# Side-chain edits in a minibinder against a class C sortase

An exposed stretch of β-strands poses a mixed chemical problem: a binder has to cover nonpolar side chains while finding partners for the charges and backbone groups among them. Such a site was the target here, on the class C sortase of Thomasclavelia ramosa, and the binder was a 76-residue miniprotein. All structures and binding effects described below came from computation, not from experiment.

Target sequence, possibly a single domain of the protein: MKKMRILKFLKKDILIFITGLALVSYPVISNYIESIEQADQIDTYNNSVSELSRANKQLMLNEAHEWNDNLYSKEKGLPEDSGLEYENVLDLGNGVIGTVEIPKIKVNMPVYHGTDSDVLNVGAGHIEDSSLPVGGNNTHTVLTGHRGLPSSKLFTRLDELKKGDLFFIKVLDETLAYKINKIEVVLPDKVSYSIIDNQDLATL

Starting binder: GELVARAILFPDVDPDDEIRFLRQFAEQLGAESFSAEYDPDTHSLDVVVVGTENQLGQMRRNSERSQDIEKFEQLN

The two are predicted to dock like this:
């Protein structure tokens, strides 16, 4: 009787400890697994890019610039020629259009077409109403992602960034460097993707 | 290969900050080496980057679109 009560008490303490350890460990393990999956997607993207000819890469870049030119014309009320489908521009067959890296806060993740919830669980999404991330004057690229999930770090550390910090966007073989010039806290429906003439902008 | 260039800065640009930014970009690309020296007489940076032709091309193209660099002149 006394031995059985002591054993049951000991099992209860061990169960509580294991449950507590699991709760504390879950975000760490999930974030590690997610970082592996993001690295795998980046490796898959880079491998797909390495298989493309230089001519095909240039054609894909030209299509992205044409998409951005049509977006600019639409925003300025000018005539537009929209023969391109968003999902087909910069398409390598897996929905990844590039990668974003912010070394200061150890962000390195794939950038996907669109902002559906299944995209935002695993990486950054490109907002379709913004310029594709290939640079150039009269562009404003907007990428989005979750600041944090219990199981995912994603953009949790964005508040550690300051004016003057760099982030990088890679599309095909081209890496673009962007310098942070403004940090704002805004409501989700107040995000600006307006194009400013003669500027090459990106917002995370 | 080797990129030797001069970056003429806009008047409001802090040269130490611009050297840091260019160095960070060269490191991001995986360049073999980066060095820069500020010339206060012309408000410009004398830049030398060692790396692959792709890395040097990316350094040049990003410098040419920079809003901190008024003119980027390749010297070699």
């Amino acid at each position: 009787m006394k031995k059985m009560r002591i054993l049951k008490f000991l099992k209860k303490d061990i169960l509580i400890f294991i449950t507590g350890l699991a709760l504390v460990s879950y975000p760490v393990i999930s974030n590690y697994i997610e970082s592996i999956e993001q690295a795998d997607q980046i490796d898959t993207y880079n491998n797909s890019v390495s298989e493309l000819s230089r001519a095909n890469k240039q054609l894909m870049l030209n299509e992205a610039h044409e998409w951005n030119d049509n977006l600019y014309s639409k925003e300025k009320g000018l005539p537009e020629d929209s023969g391109l489908e968003y999902e087909n521009v910069l398409d390598l067959g897996n929905g990844v259009i590039g990668t974003v890296e912010i070394p200061k806060i150890k962000v390195n993740m794939p950038v996907y077409h669109g902002t559906d919830s299944d995209v935002l669980n695993v990486g950054a999404g490109h907002i379709e109403d913004s310029s594709l991330p290939v640079g150039g004057n009269n562009t404003h690229t907007v990428l989005t992602g979750h600041r944090g999930l219990p199981s995912s770090k994603l953009f949790t550390r964005l508040d550690e960034l300051k004016k003057g910090d760099l982030f990088f966007i890679k599309v095909l073989d081209e890496t673009l460097a962007y310098k942070i010039n403004k940090i704002e806290v805004v409501l989700p429906d107040k995000v600006s993707y307006s194009i400013i003439d003669n500027q090459d902008l990106a917002t995370l | 290969g080797e990129l030797v260039a001069r970056a003429i800065l806009f008047p409001d640009v802090d040269p130490d900050d611009e050297i840091r930014f260019l160095r960070q970009f060269a490191e991001q690309l995986g360049a073999e080496s980066f060095s820069a020296e500020y010339d206060p007489d012309t408000h410009s940076l004398d830049v030398v980057v060692v790396g692959t032709e792709n890395q040097l091309g990316q350094m040049r193209r990003n410098s040419e679109r920079s809003q901190d660099i008024e003119k980027f002149e390749q010297l070699n």

In the starting model, binder helix 1 lay against target Leu166, Phe168, Thr175 and Ala177. Helix 2 ran along the target strand containing Thr175, making mostly polar contacts. Each step applied an edit to the working design, the best obtained up to that point, and was judged against it.

## Step 1: R61H

Binder Arg61, in helix 2, formed a salt bridge with target Glu174 and was changed to histidine. Computed binding went down sharply. The variant could not be placed on the target with confidence, so its contacts were unknown. Histidine is shorter than arginine and mostly uncharged at neutral pH, and it probably could not sustain the ion pair. Arg61 was kept.

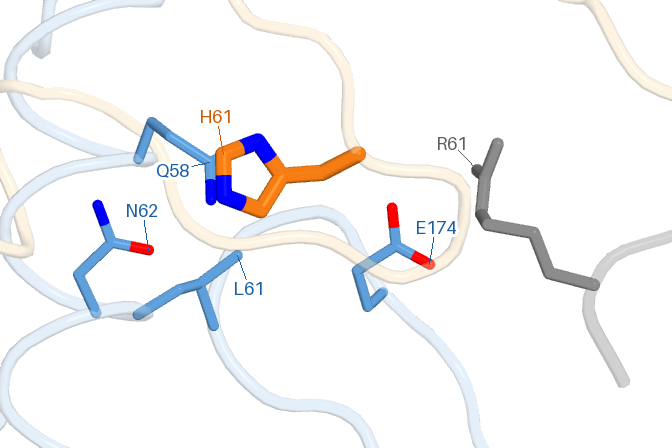
R61H overlaid on the earlier design's pose near target Glu174, with the old side chain in gray, the new one in orange and target residues in blue. In every panel, a dashed line is a polar contact in that particular model; the text counts only contacts that most of the models share.

## Step 2: Q28H

Histidine replaced binder Gln28, a helix 1 residue that hydrogen-bonded to target Glu101 and rested against Phe168. Predicted binding was essentially unchanged. His28 made the same contacts, which suggested that imidazole was an adequate substitute for the amide. Elsewhere, binder Gln67 met target Gln199, while binder Gln58 lost its hydrogen bond to the target's Asp173 backbone. The edit was not adopted.

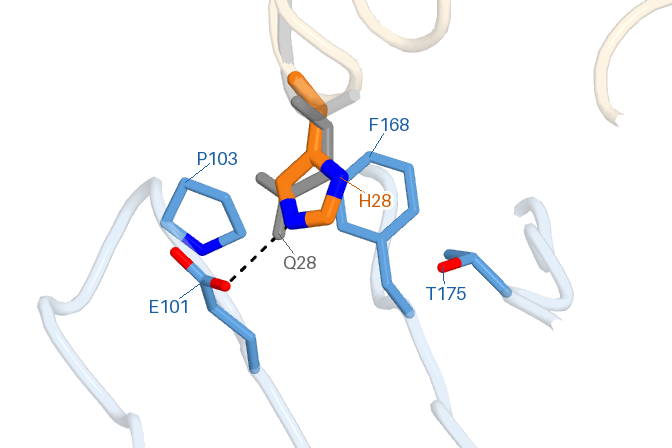
Q28H with target Glu101, Pro103, Phe168 and Thr175.

## Step 3: E18H

Binder Glu18, in helix 1, only grazed target Lys179 and was changed to histidine. The modelled interface neither improved nor deteriorated appreciably. His18 had no persistent target contact, and there had probably been little to lose at this position. Binder Arg65 also lost its bonds to target Asp200 and the Ala177 backbone in this model, without evident cost. The working design retained Glu18.

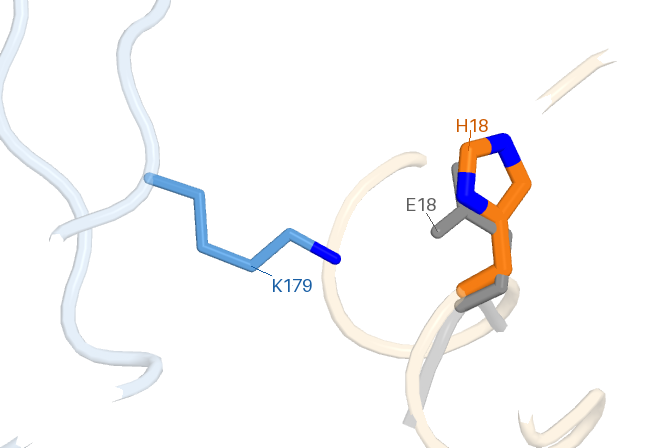
E18H beside target Lys179.

## Step 4: R65W

Binder Arg65, in helix 2, lay against target Leu176, hydrogen-bonded to the Ala177 backbone and formed a salt bridge with Asp200. Exchanging it for tryptophan reduced predicted binding. No reliable pose emerged. A rigid, neutral indole offers nonpolar surface, but it was probably a poor substitute for a flexible cation among these polar groups. The edit was discarded.

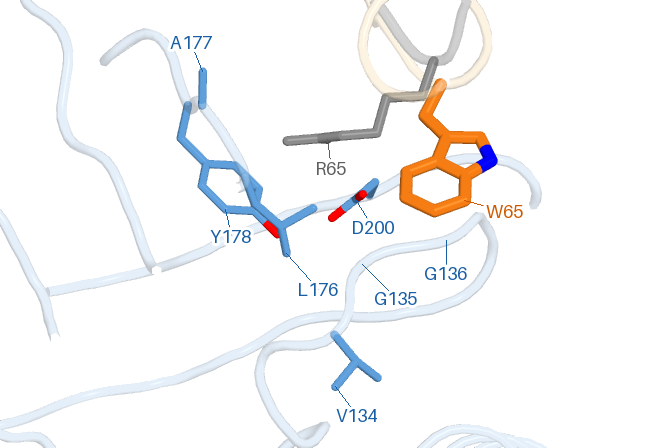
R65W with target Gly136, Leu176, Ala177, Tyr178 and Asp200.

## Step 5: R65K

Lysine was placed at the same binder position, where arginine contacted target Leu176, Ala177 and Asp200. This edit was expected to reduce affinity, and it left the binder's placement uncertain. Positive charge alone was apparently insufficient: lysine has less reach and lacks the flat guanidinium group that can donate hydrogen bonds in several directions. Arg65 stayed.

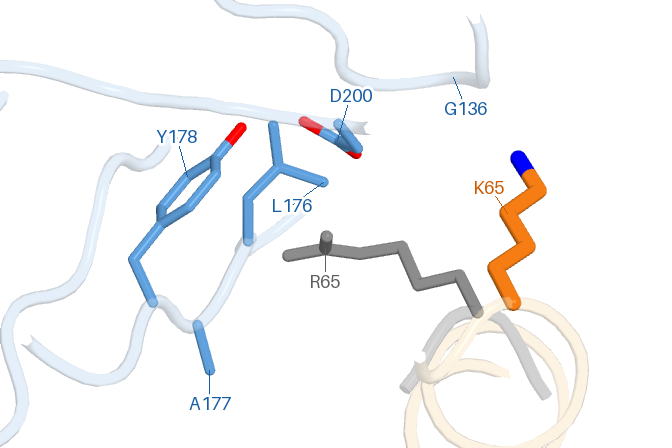
R65K with target Gly136, Leu176, Ala177, Tyr178 and Asp200.

## Step 6: D68R

Binder Asp68, in the loop after helix 2, paired with target Lys179 and was changed to arginine. Computed binding went down, and the complex could not be modelled confidently. The likely cause was the charge reversal, which would replace an attraction to the lysine with a repulsion. Asp68 was retained.

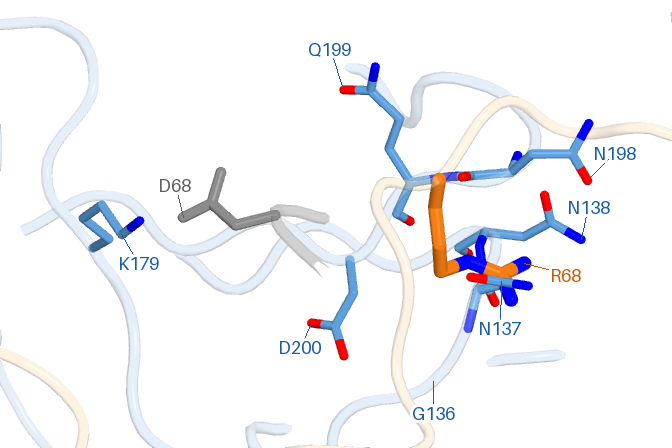
D68R overlaid on the earlier design's pose, with target Lys179, Gln199 and Asp200 among the residues drawn.

## Step 7: R65Q

Glutamine replaced binder Arg65, the partner of target Leu176, Ala177 and Asp200. Predicted binding was greatly reduced, with no dependable pose to inspect. Glutamine can donate hydrogen bonds but has neither the charge nor the length of arginine, which may explain why it fared worse than lysine. The edit was set aside.

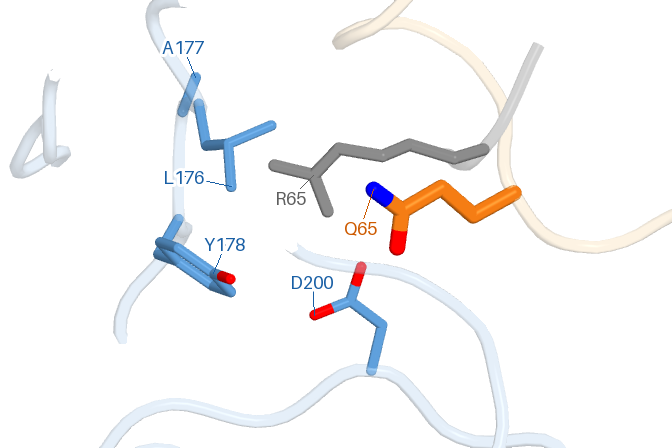
R65Q overlaid on the earlier design's pose, with target Leu176, Ala177, Tyr178 and Asp200.

## Step 8: Q58N

Binder Gln58, in helix 2, hydrogen-bonded to the backbone of target Asp173 and Thr175 and to the Thr175 side chain. It was shortened to asparagine, and the modelled interface improved. Asn58 kept the bond to the Thr175 backbone, formed one to Glu174 and packed against both residues. The shorter amide may have fitted the gap between helix and strand more snugly, with less flexibility to lose on binding. Q58N entered the working design.

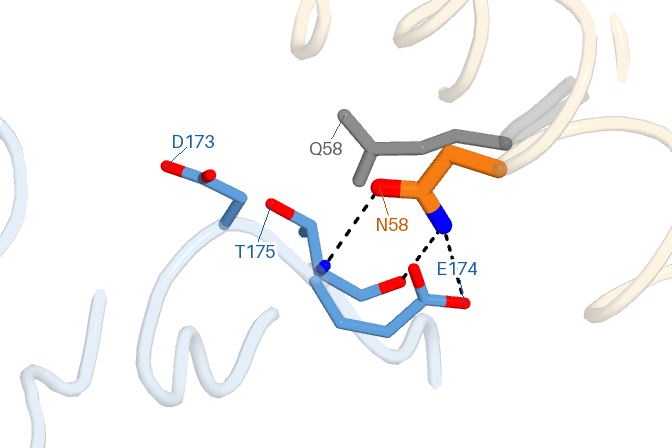
Q58N with target Asp173, Glu174 and Thr175.

## Step 9: E18D

In the updated working design, binder Glu18 formed a salt bridge with target Lys179. It was changed to aspartate. Computed binding fell steeply, and the variant's pose was unresolved. Aspartate may have been too short to reach the lysine, and it is also less favorable within a helix. Because histidine had been tolerated here in the starting design, any need for glutamate seemed to depend on context, and the contacts did not fully explain so large a loss. Glu18 was kept.

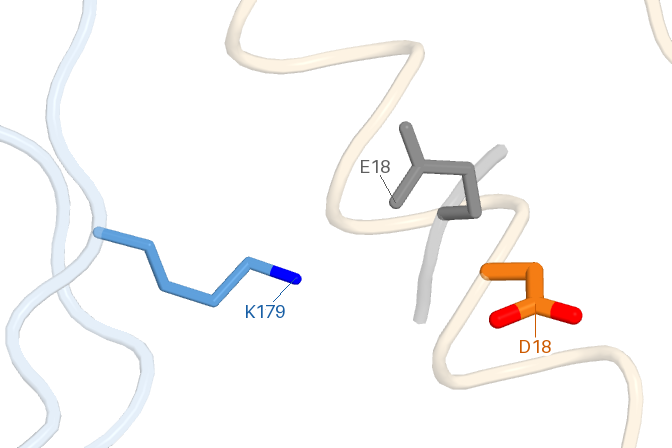
E18D overlaid on the earlier design's pose beside target Lys179.

## Step 10: R65K

Lysine was tested at binder position 65 with Asn58 present. In this background, Arg65 lay against target Leu176 and paired with Asp200. Predicted binding was strongly reduced, again without a trustworthy pose. Every replacement tried had now fallen short of arginine, suggesting a need for its combination of length, shape and charge. The Asp200 salt bridge was unlikely to be the whole explanation, since it had lapsed harmlessly in step 3. The edit was rejected.

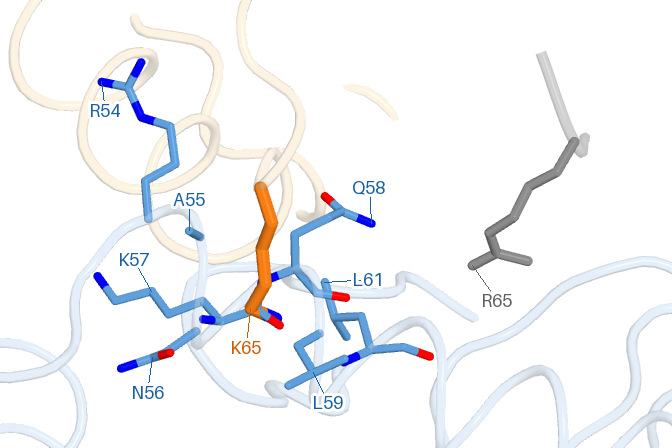
R65K overlaid on the earlier design's pose, with target residues including Arg54, Lys57, Gln58 and Leu61.

## Step 11: Q28Y

Binder Gln28, which hydrogen-bonded to target Glu101 and touched Phe168, was changed to tyrosine. The edit was expected to enhance affinity. Tyr28 preserved the hydrogen bond and packed against target Glu101, Pro103, Phe168 and Thr175. The phenol probably covered more of this patch than glutamine or histidine could, while still offering the carboxylate a donor. Binder Asn58 traded its bond to target Glu174 for one to the Asp173 backbone, and binder Arg65 lost contact with target Leu176. Q28Y was carried forward.

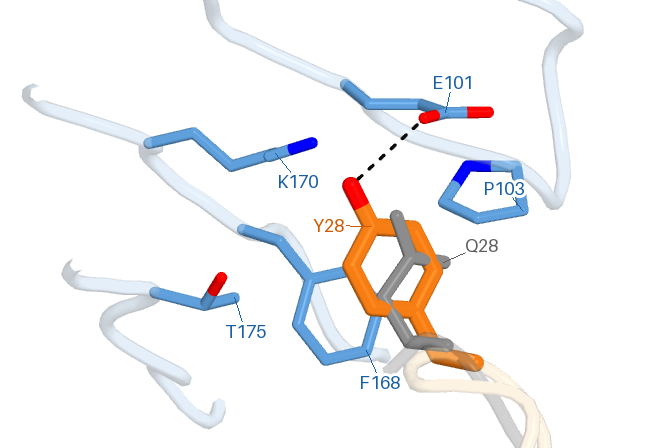
Q28Y with target Glu101, Pro103, Phe168, Lys170 and Thr175.

## Step 12: N62F

Phenylalanine replaced binder Asn62, a helix 2 residue that hydrogen-bonded to the backbone of target Thr175 and Ala177. The modelled interface deteriorated markedly. Phe62 merely rested on Ala177, and binder Tyr28 lost contact with target Pro103. An amide can both donate to and accept from an exposed strand edge, whereas the ring probably covered those backbone groups without satisfying them. Asn62 remained.

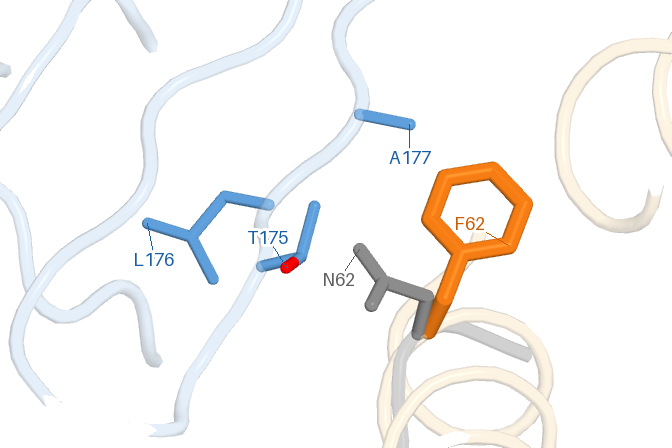
N62F with target Thr175, Leu176 and Ala177.

## Step 13: Y28W

Binder Tyr28, hydrogen-bonded to target Glu101 and in contact with Pro103, Phe168 and Thr175, was changed to tryptophan. Computed binding went down by a wide margin. Trp28 nevertheless kept the hydrogen bond and all the packing except that against Pro103. The broader indole may have fitted less well, but the contacts alone did not account for the size of the drop. The working design kept Tyr28.

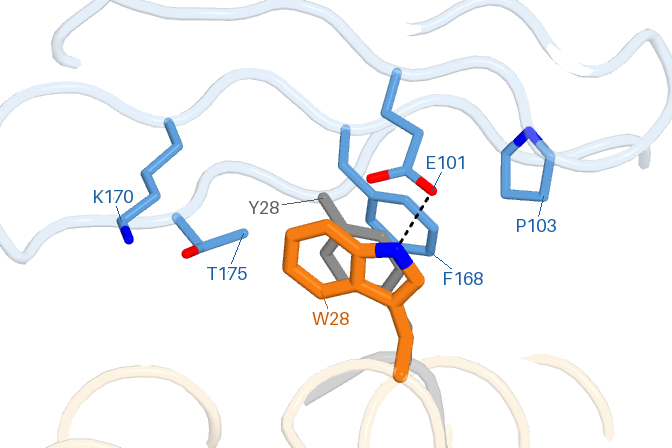
Y28W with target Glu101, Pro103, Phe168, Lys170 and Thr175.

## Step 14: F21V

Binder Phe21, in helix 1, lay against target Leu166, Ala177 and Lys179 and was changed to valine. Predicted binding was improved. Val21 touched only Leu166, but binder Asp17 gained a salt bridge with target Lys179, and binder Arg20 gained a hydrogen bond to the target's Gly164 backbone. Removing the ring may have let this part of the helix settle into a position that allowed those polar contacts. F21V joined the working design.

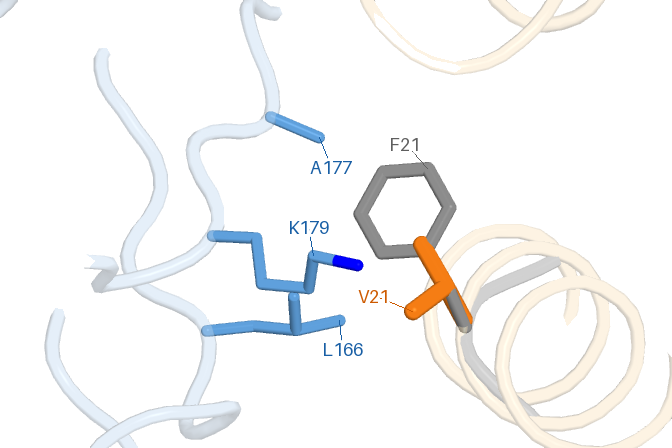
F21V with target Leu166, Ala177 and Lys179.

## Step 15: S35T

Binder Ser35, in strand 2, had no lasting contact with the target and was changed to threonine. Computed binding stayed about level. Thr35 also made no stable contact, as might be expected of a conservative change away from the interface. The edit was not retained.

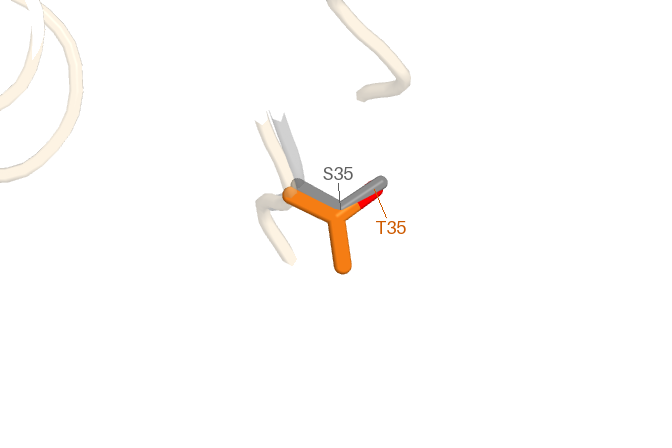
S35T, with no target residue near enough to be drawn.

## The design with Q58N + Q28Y + F21V

The best design overall combined Q58N + Q28Y + F21V. Its predicted binding was greatly improved over the start, and its interface was modelled with confidence.

Final binder: GELVARAILFPDVDPDDEIRVLRQFAEYLGAESFSAEYDPDTHSLDVVVVGTENQLGNMRRNSERSQDIEKFEQLN

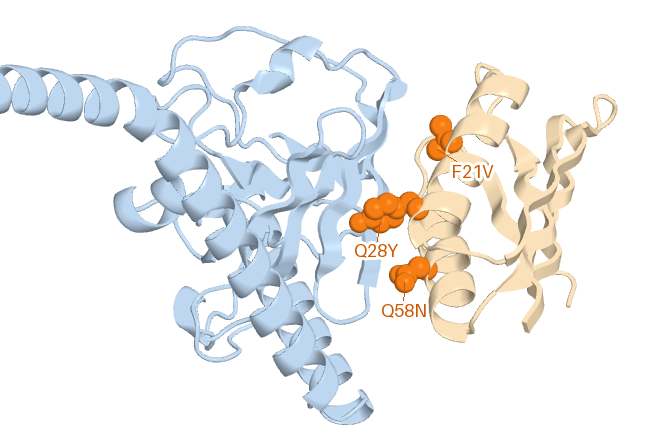
The final complex, with the target in pale blue, the binder in pale orange and the side chains that differ from the start as orange spheres.

## What the predictions favored at this site

On binder helix 1, the predictions favored side chains sized to the surface. Tyrosine suited position 28, where it could bond to target Glu101 and cover Pro103 and Phe168. At position 21, valine against target Leu166 was preferred to phenylalanine, and it came with polar contacts from binder Asp17 and Arg20. Binder Gln24, Phe25 and Leu29 completed the packing over target Leu166, Phe168, Thr175 and Ala177, although they were never varied.

On helix 2, the models favored short amides facing the target backbone from Asp173 to Ala177: binder Asn58 and Asn62, accompanied by the untested Asn54. Around them they favored complementary charges, with binder Arg61 opposite target Glu174, binder Arg65 opposite target Asp200, and the binder's loop residue Asp68 opposite target Lys179.

The predictions argued against replacing either helix 2 arginine, even with lysine at position 65, and against a positive charge at position 68. They also disfavored phenylalanine at position 62, tryptophan at position 28 and, with the cause less clear, aspartate at position 18.